The target is a thioredoxin family protein from Microcella, and the sequence shown may be only one domain of it.

Target sequence: MPEQITIEVVHIDECPNWAETAEDLRGLLAELGRDDLDVDVRRVTTGNEALAAGFAGSPTILIDGDDPFPHGEPTGELACRVYVTEAGLRGRPSREQLRALLAEHLGA

Starting binder, a 75-residue minibinder: HRHVNAFMRLMEIFPEYPDNISDIFYEEFKGKLPETDIVEIGNHLLQMKDAFANGDEVRFETHKAKALKILAAND

Co-folded model of the target and the binder:
Amino acid sequence: MPEQITIEVVHIDECPNWAETAEDLRGLLAELGRDDLDVDVRRVTTGNEALAAGFAGSPTILIDGDDPFPHGEPTGELACRVYVTEAGLRGRPSREQLRALLAEHLGA
Amino acid sequence: HRHVNAFMRLMEIFPEYPDNISDIFYEEFKGKLPETDIVEIGNHLLQMKDAFANGDEVRFETHKAKALKILAAND
């Protein structure tokens, strides 16, 4: 059986970077020959929903329920998030960071 | 208190350059703080930018104090 992982993008409406993040993940999965894997998108609207989802700012990416990017302790705050990328602080991971993440977890 | 003092200098220019503060912060502190602290302070700076744009002085000062607490722990 090929390696199975769950991929989830957790977001709020006020921070639109989730759409490009999900699109990049899906494209990268196809490049890796793993378009059999879904990228689940989950909208949260309350602090309780955010805590239950493991949300650490929008977008949060979870691989098998774990957030692989540096983050502070989740507080339930519905807010945008920064990522340290090769181009500086940005509101989402770069495509190259997402590629490295998927390659690491899929063993390809 | 090197990190706290450097951050307070950024706070002095914040009202004139609110859209630039995150990049200036990153250039000043990259390689000097743990990456998790940089991200956490960066998130506080996003909140401060939004609070400033909305005239929310209480939220602005709350996030500033949280950022300063992280910086003080690294000094």
């Amino acid at each position: 059986m090929p390696e199975q992982i769950t991929i989830e993008v957790v977001h709020i409406d006020e921070c639109p970077n989730w759409a490009e993040t999900a699109e990049d993940l899906r494209g990268l999965l196809a490049e890796l020959g793993r378009d059999d894997l879904d990228v689940d998108v989950r909208r949260v609207t309350t602090g309780n929903e955010a805590l239950a989802a493991g949300f650490a700012g929008s977008p949060t990416i979870l691989i098998d329920g774990d957030d692989p990017f540096p983050h502070g302790e989740p507080t339930g705050e519905l807010a945008c998030r920064v990522y340290v990328t090769e181009a500086g602080l940005r509101g989402r991971p770069s495509r190259e960071q997402l590629r490295a993440l998927l390659a690491e977890h899929l063993g390809a | 208190h090197r990190h706290v003092n450097a951050f307070m200098r950024l706070m002095e220019i914040f009202p004139e350059y609110p859209d630039n503060i995150s990049d200036i912060f990153y250039e000043e502190f990259k390689g000097k703080l743990p990456e998790t602290d940089i991200v956490e302070i960066g998130n506080h700076l996003l909140q401060m930018k939004d609070a400033f744009a909305n005239g929310d002085e209480v939220r602005f000062e709350t996030h500033k104090a949280k950022a300063l607490k992280i910086l003080a722990a690294n000094d």

The structures and binding changes described here are all a computational model's predictions; none of them has been measured.

## Variant 1: E35I, V39F, E40T

Three changes on the binder's helix 3 go in together, and the trio is predicted to diminish binding. In the starting design, Glu35 lies against the target's Pro70 and Val84, Val39 sits loosely among Pro70, His71, Val82 and Val84, and Glu40 grazes Gly72. In the variant, the model can't place any of the three new side chains with confidence. The much larger Phe39 may be too bulky for its spot, but the trio doesn't show which change does the harm. The starting design remains the working design.

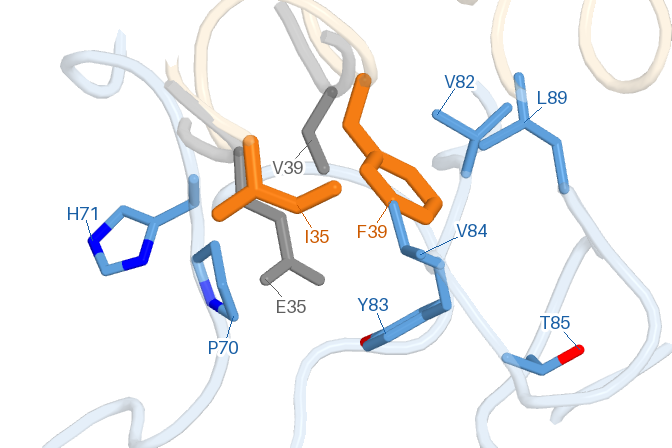
Close-up of E35I and V39F laid onto the earlier design's pose, old side chains gray and new ones orange, with target residues including Pro70, His71, Val82 and Val84 in blue. Here and below, any dashes link polar atoms that lie close in one sampled model; the text counts only contacts that most of the models share.

## Variant 2: V39E

Here Val39 changes alone, to glutamate, and the result is a predicted loss. The valine has light contact with the target's Pro70, His71, Val82 and Val84. Glu39 has no reliable placement there. A likely reason is charge: a carboxylate gains little beside mostly nonpolar neighbors such as proline and valine. The change is dropped.

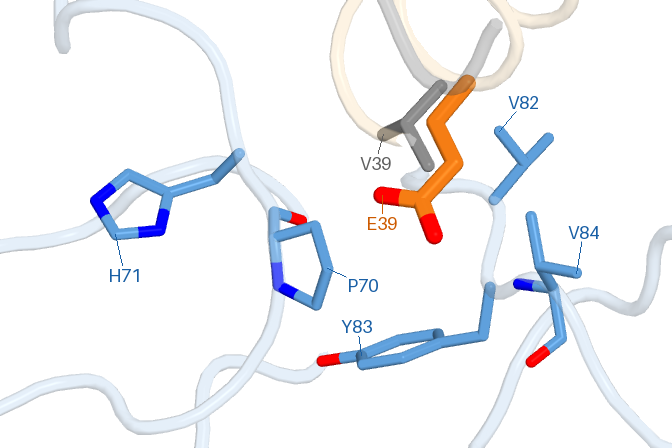
Close-up of V39E laid onto the earlier design's pose, with target residues Pro70, His71, Val82, Tyr83 and Val84.

## Variant 3: T36V

This change swaps a hydroxyl for a methyl at position 36, on helix 3. It is predicted to boost binding by a large margin. Thr36 rests against the target's Pro70, whereas Val36 settles against His71, and nearby Glu40 now makes firmer contact with Gly72. A fully nonpolar side chain probably suits this spot better than one carrying a hydroxyl. T36V is carried forward into the working design.

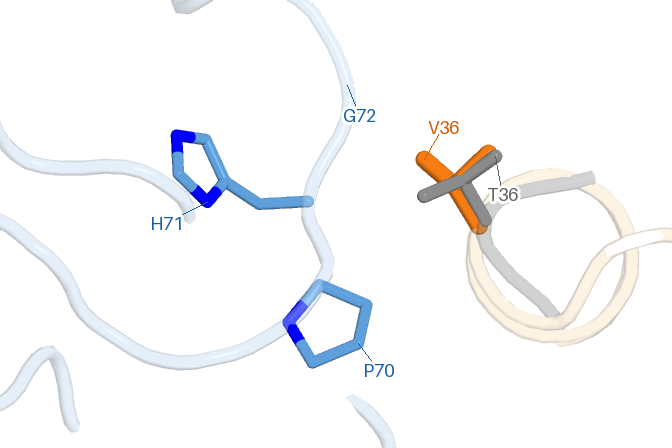
Close-up of T36V, with target residues Pro70, His71 and Gly72.

## Variant 4: S22L, Q47E, A73E

These changes fall on three different helices: 2, 3 and 4. Together they bring a large predicted loss. Leu22 gains contact with the target's Leu89, which Ser22 only grazes. At position 47, though, the glutamine's hydrogen bond to the target's Glu77 disappears, and Glu47 merely skims Ala79. Residue 73 has no steady target contact before or after. Elsewhere, Glu35 loses Pro70 and Glu40 loses Gly72. Placing one acid near another is a plausible source of trouble at position 47, but the changes aren't separated here. The working design stays as it was.

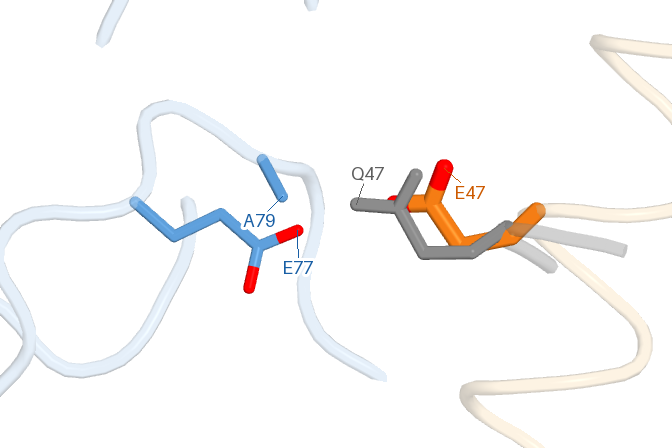
Close-up of Q47E, with target residues Glu77 and Ala79.

## Variant 5: E35F

Position 35 now receives a phenylalanine on its own, and binding is predicted to diminish sharply. Glu35 lies along the target's Pro70 and Val84, while the model finds no dependable position for Phe35. The ring's bulk may be more than this site can take. Glu35 stays.

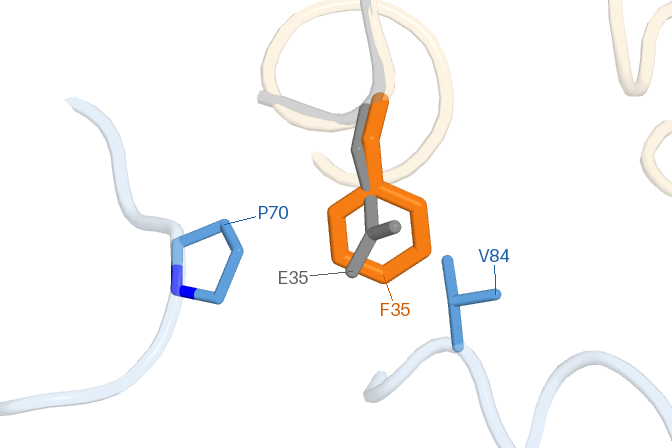
Close-up of E35F laid onto the earlier design's pose, with target residues Pro70 and Val84.

## Variant 6: V39R

Arginine replaces Val39, a large predicted loss. In the working design the valine makes loose contact with the target's Pro70, Val82 and Val84; the long, positively charged Arg39 has no confident placement. As with glutamate, a charge seems poorly matched to these nonpolar neighbors. The valine is kept.

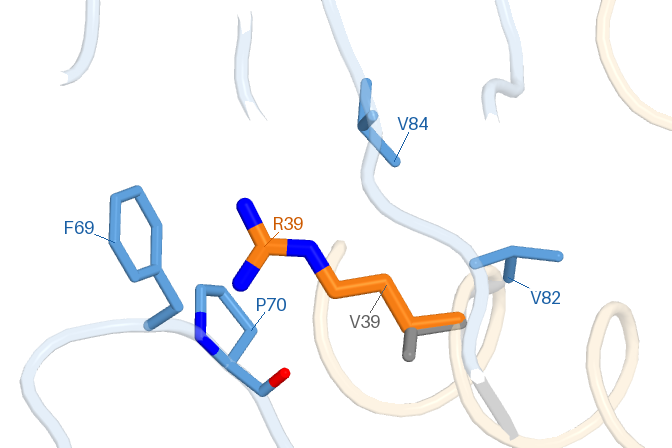
Close-up of V39R laid onto the earlier design's pose, with target residues Phe69, Pro70, Val82 and Val84.

## Variant 7: V39I

Isoleucine is the mildest change yet at position 39, adding a single carbon and no charge. Even so, the model predicts much weaker binding. Val39's light touches on the target's Pro70, Val82 and Val84 give way to a side chain of uncertain position. Polarity can't be the cause this time, so the small increase in size may matter. The working design is unchanged.

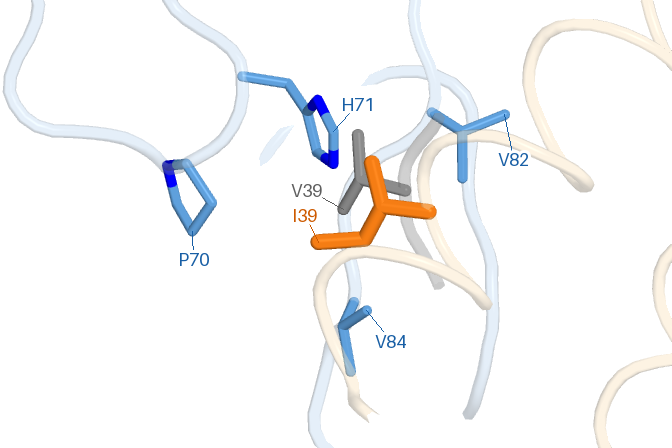
Close-up of V39I, with target residues Pro70, His71, Val82 and Val84.

## Variant 8: I24L

On helix 2, Ile24 becomes leucine, a side chain with the same atoms branched differently. The change is predicted to boost binding. Neither residue has a steady contact with the target, so the contacts don't explain the gain. I24L joins T36V in the working design.

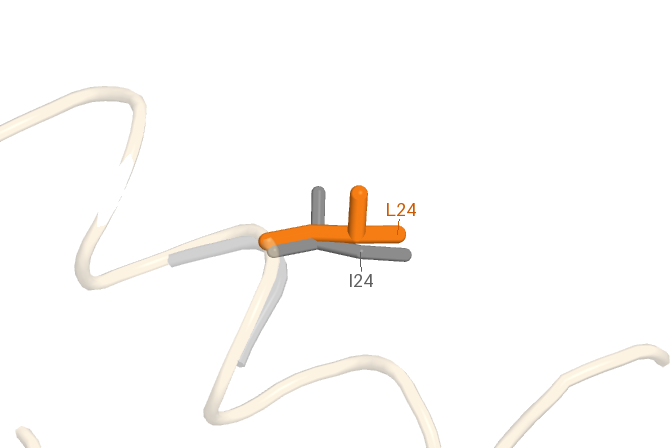
Close-up of I24L, where no target residue is close enough to be drawn.

## Variant 9: F25T, E40A, L46K

One change on helix 2 and two on helix 3 add up to a large predicted loss. Before them, Phe25 lightly meets the target's Leu89, Glu40 lies against Gly72, and Leu46 is set against Cys80 and Val82. None of the replacements is placed with confidence. Two of them, Thr25 and Lys46, put polar or charged groups where nonpolar ones had been, which probably hurts, though the share of each change is unknown. All three are discarded.

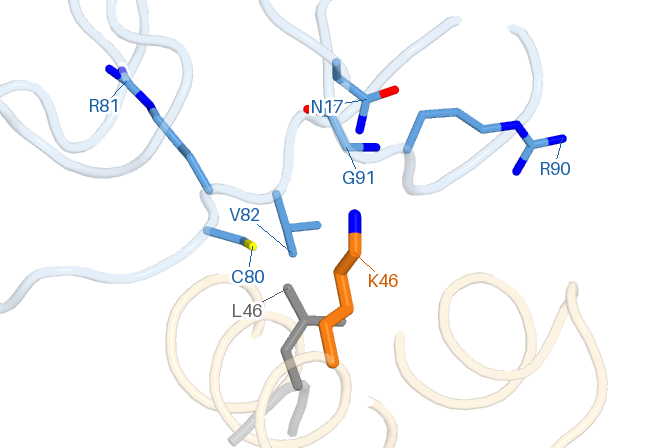
Close-up of L46K, with target residues including Cys80, Arg81, Val82 and Arg90.

## Variant 10: S22L

Leucine at position 22 is now tried alone, and it yields a predicted gain. Ser22 only grazes the target's Leu89; Leu22 reaches both Val82 and Leu89, still lightly. Its helix 2 neighbor Phe25 and Ile38 on helix 3 now lie firmly against Leu89. Replacing a small polar side chain with a nonpolar one probably favors this greasy cluster. S22L is carried forward.

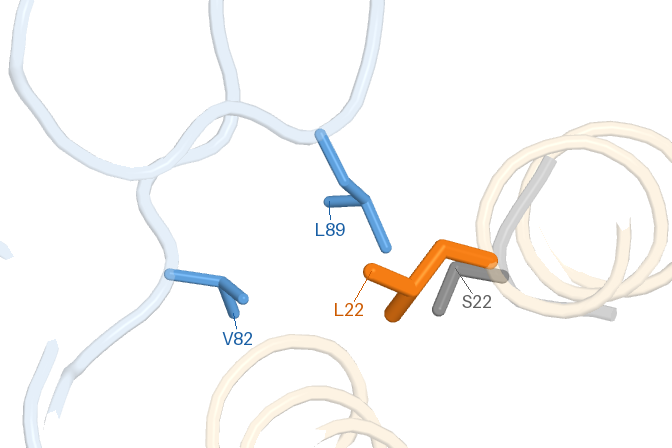
Close-up of S22L, with target residues Val82 and Leu89.

## Variant 11: D23N

Asp23 becomes asparagine, nearly the same size but uncharged. Binding is predicted to fall far below that of the working design. The aspartate forms a salt bridge with the target's Arg90, and the asparagine keeps only a hydrogen bond to it. Leu22 does gain firmer contact with Leu89, but Glu40 loses Gly72. The missing negative charge opposite an arginine is the likeliest reason. Asp23 is retained.

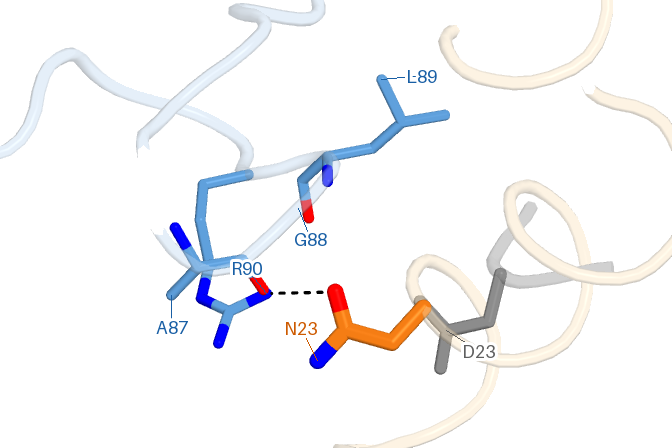
Close-up of D23N, with target residues Ala87, Gly88, Leu89 and Arg90.

## Variant 12: L46I

Leu46, on helix 3, changes to isoleucine, and the model predicts a large loss. Yet both side chains lie against the same target residues, Cys80 and Val82. Around them, Val39 gains contact with His71 while Glu40 loses Gly72. These modest shifts don't account for so large a drop. The working design keeps Leu46.

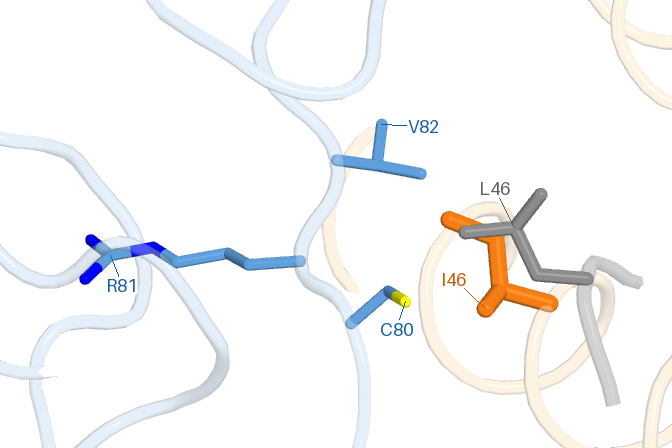
Close-up of L46I, with target residues Cys80, Arg81 and Val82.

## Variant 13: D23P, Y26H, L46A

Three interface positions change at once, two on helix 2 and one on helix 3, and binding is predicted to diminish greatly. The working design has Asp23 in a salt bridge with the target's Arg90, Tyr26 against Val84, Gly88 and Leu89, and Leu46 against Cys80 and Val82. The variant has no confident placement for any of the new residues. Proline can't supply the charge that pairs with Arg90, which may be part of the problem, but the three effects can't be told apart. None of the changes is kept.

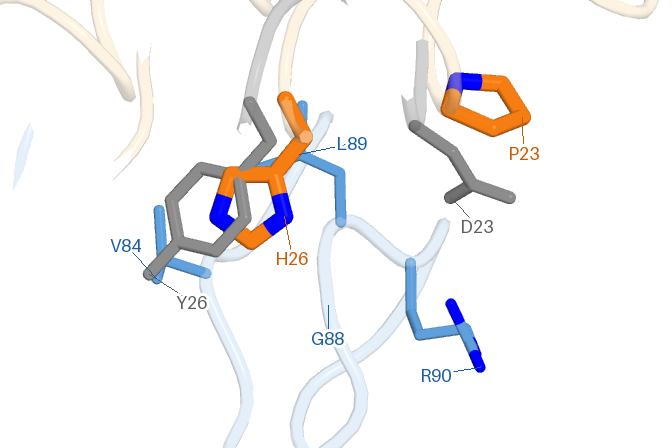
Close-up of D23P and Y26H, with target residues Val84, Gly88, Leu89 and Arg90.

## Variant 14: E35I, E40N, K49M

All three of these changes are on helix 3, and together they are predicted to boost binding. Ile35 lies against the target's Pro70 and Val84, just as Glu35 did. Asn40 touches Gly72 more lightly than Glu40, and residue 49 has no steady target contact either way. Leu22 now sits firmly against Val82 and Leu89, and Leu46 adds Arg81, while Val36 gives up His71. A nonpolar side chain beside Pro70 and Val84 makes chemical sense, but the gain belongs to the trio. All three changes enter the working design.

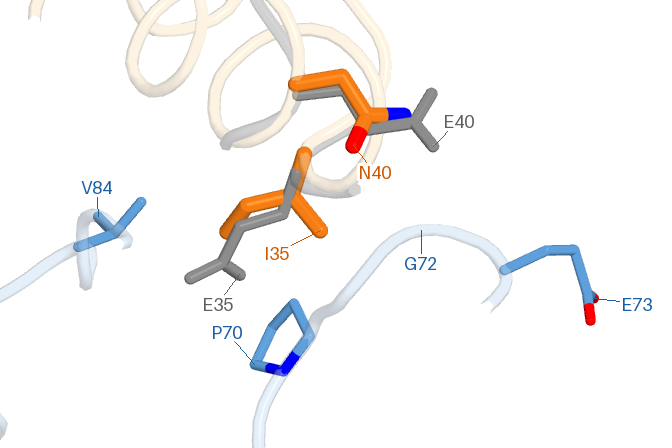
Close-up of E35I and E40N, with target residues Pro70, Gly72, Glu73 and Val84.

## Variant 15: G42A

Gly42, on helix 3, gains a single methyl group, for a large predicted loss. The new alanine makes closer contact with the target's Val82 than the glycine did. In exchange, Leu22 loses Val82, Asp23 loses its salt bridge with Arg90, and Phe25 loses Leu89. Even a methyl may take up room that the helix 2 contacts depend on. The glycine stays.

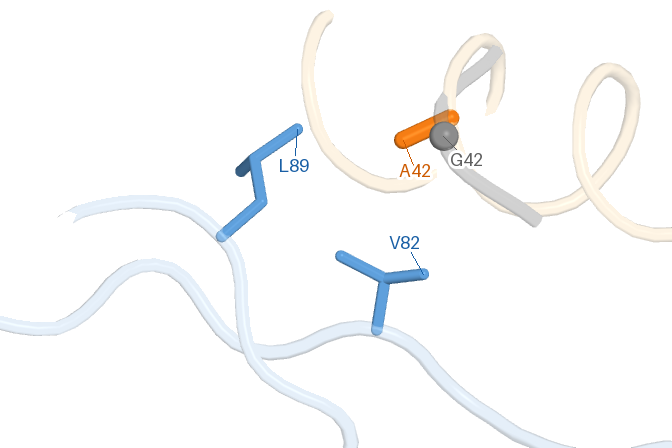
Close-up of G42A, with target residues Val82 and Leu89.

## Variant 16: L46A, Q47M, H63F

Two changes on helix 3 and one on helix 4 produce a large predicted loss. Leu46 lies against the target's Cys80, Arg81 and Val82, but Ala46 only grazes Val82. Met47 rests on Ala79 and gives up the glutamine's hydrogen bond to Glu77. Phe63 makes firmer contact with Glu77 than His63 did, and Lys66 gains a salt bridge with that same residue, while Val39 loses Val82. The shorter alanine plausibly costs nonpolar contact, though the trio leaves its share unsettled. The working design stands.

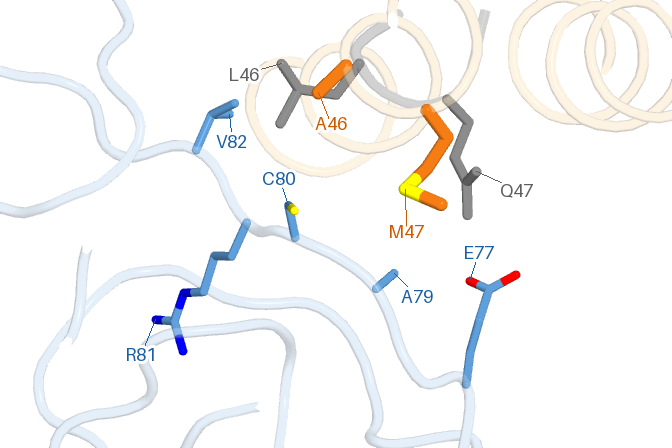
Close-up of L46A and Q47M, with target residues Glu77, Ala79, Cys80, Arg81 and Val82.

## The final design

The best design is the one reached with variant 14. It carries S22L, I24L, E35I, T36V, E40N and K49M, and its binding is predicted to be far better than the starting design's.

Final binder: HRHVNAFMRLMEIFPEYPDNILDLFYEEFKGKLPIVDIVNIGNHLLQMMDAFANGDEVRFETHKAKALKILAAND

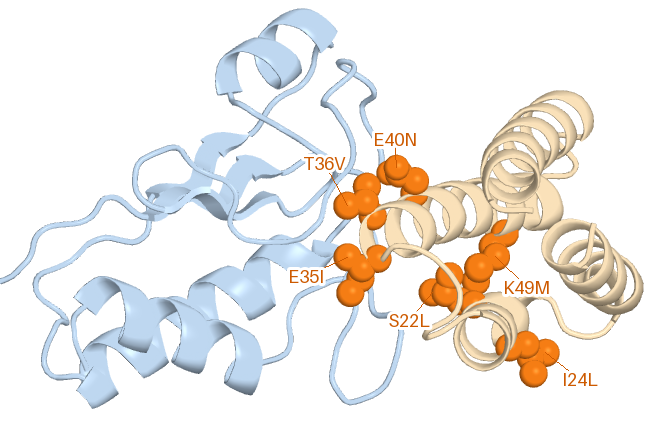
The whole final complex, target in pale blue and binder in pale orange, with the side chains that differ from the start shown as orange spheres.

## What this target wants from a binder

The predictions favor a mostly nonpolar surface on helices 2 and 3, framed by a few polar contacts. On helix 2, Leu22, Phe25 and Tyr26 gather around the target's Leu89, with Leu22 also reaching Val82 and Tyr26 reaching Val84 and Gly88. Leucine at 22 helps when tried alone; Phe25 and Tyr26 were replaced only within losing groups. Asp23 should keep its negative charge for Arg90, since even asparagine costs a great deal.

On helix 3, position 36 favors valine over threonine. Position 39 calls for valine itself: glutamate, arginine and isoleucine each lose alone, so both charge and extra size look risky. Position 46 favors leucine against Cys80, Arg81 and Val82, and position 42 favors glycine. At position 35, phenylalanine is best avoided, while isoleucine appears in one losing trio and one winning trio, so its own effect remains open.

Gln47, hydrogen-bonded to Glu77, seems worth keeping, though its replacements were tested only in groups. Asn43, whose side chain hydrogen-bonds to the backbone of Val82, and Ile38, against Leu89, were never varied. Leucine at 24 is favored for reasons the contacts don't reveal.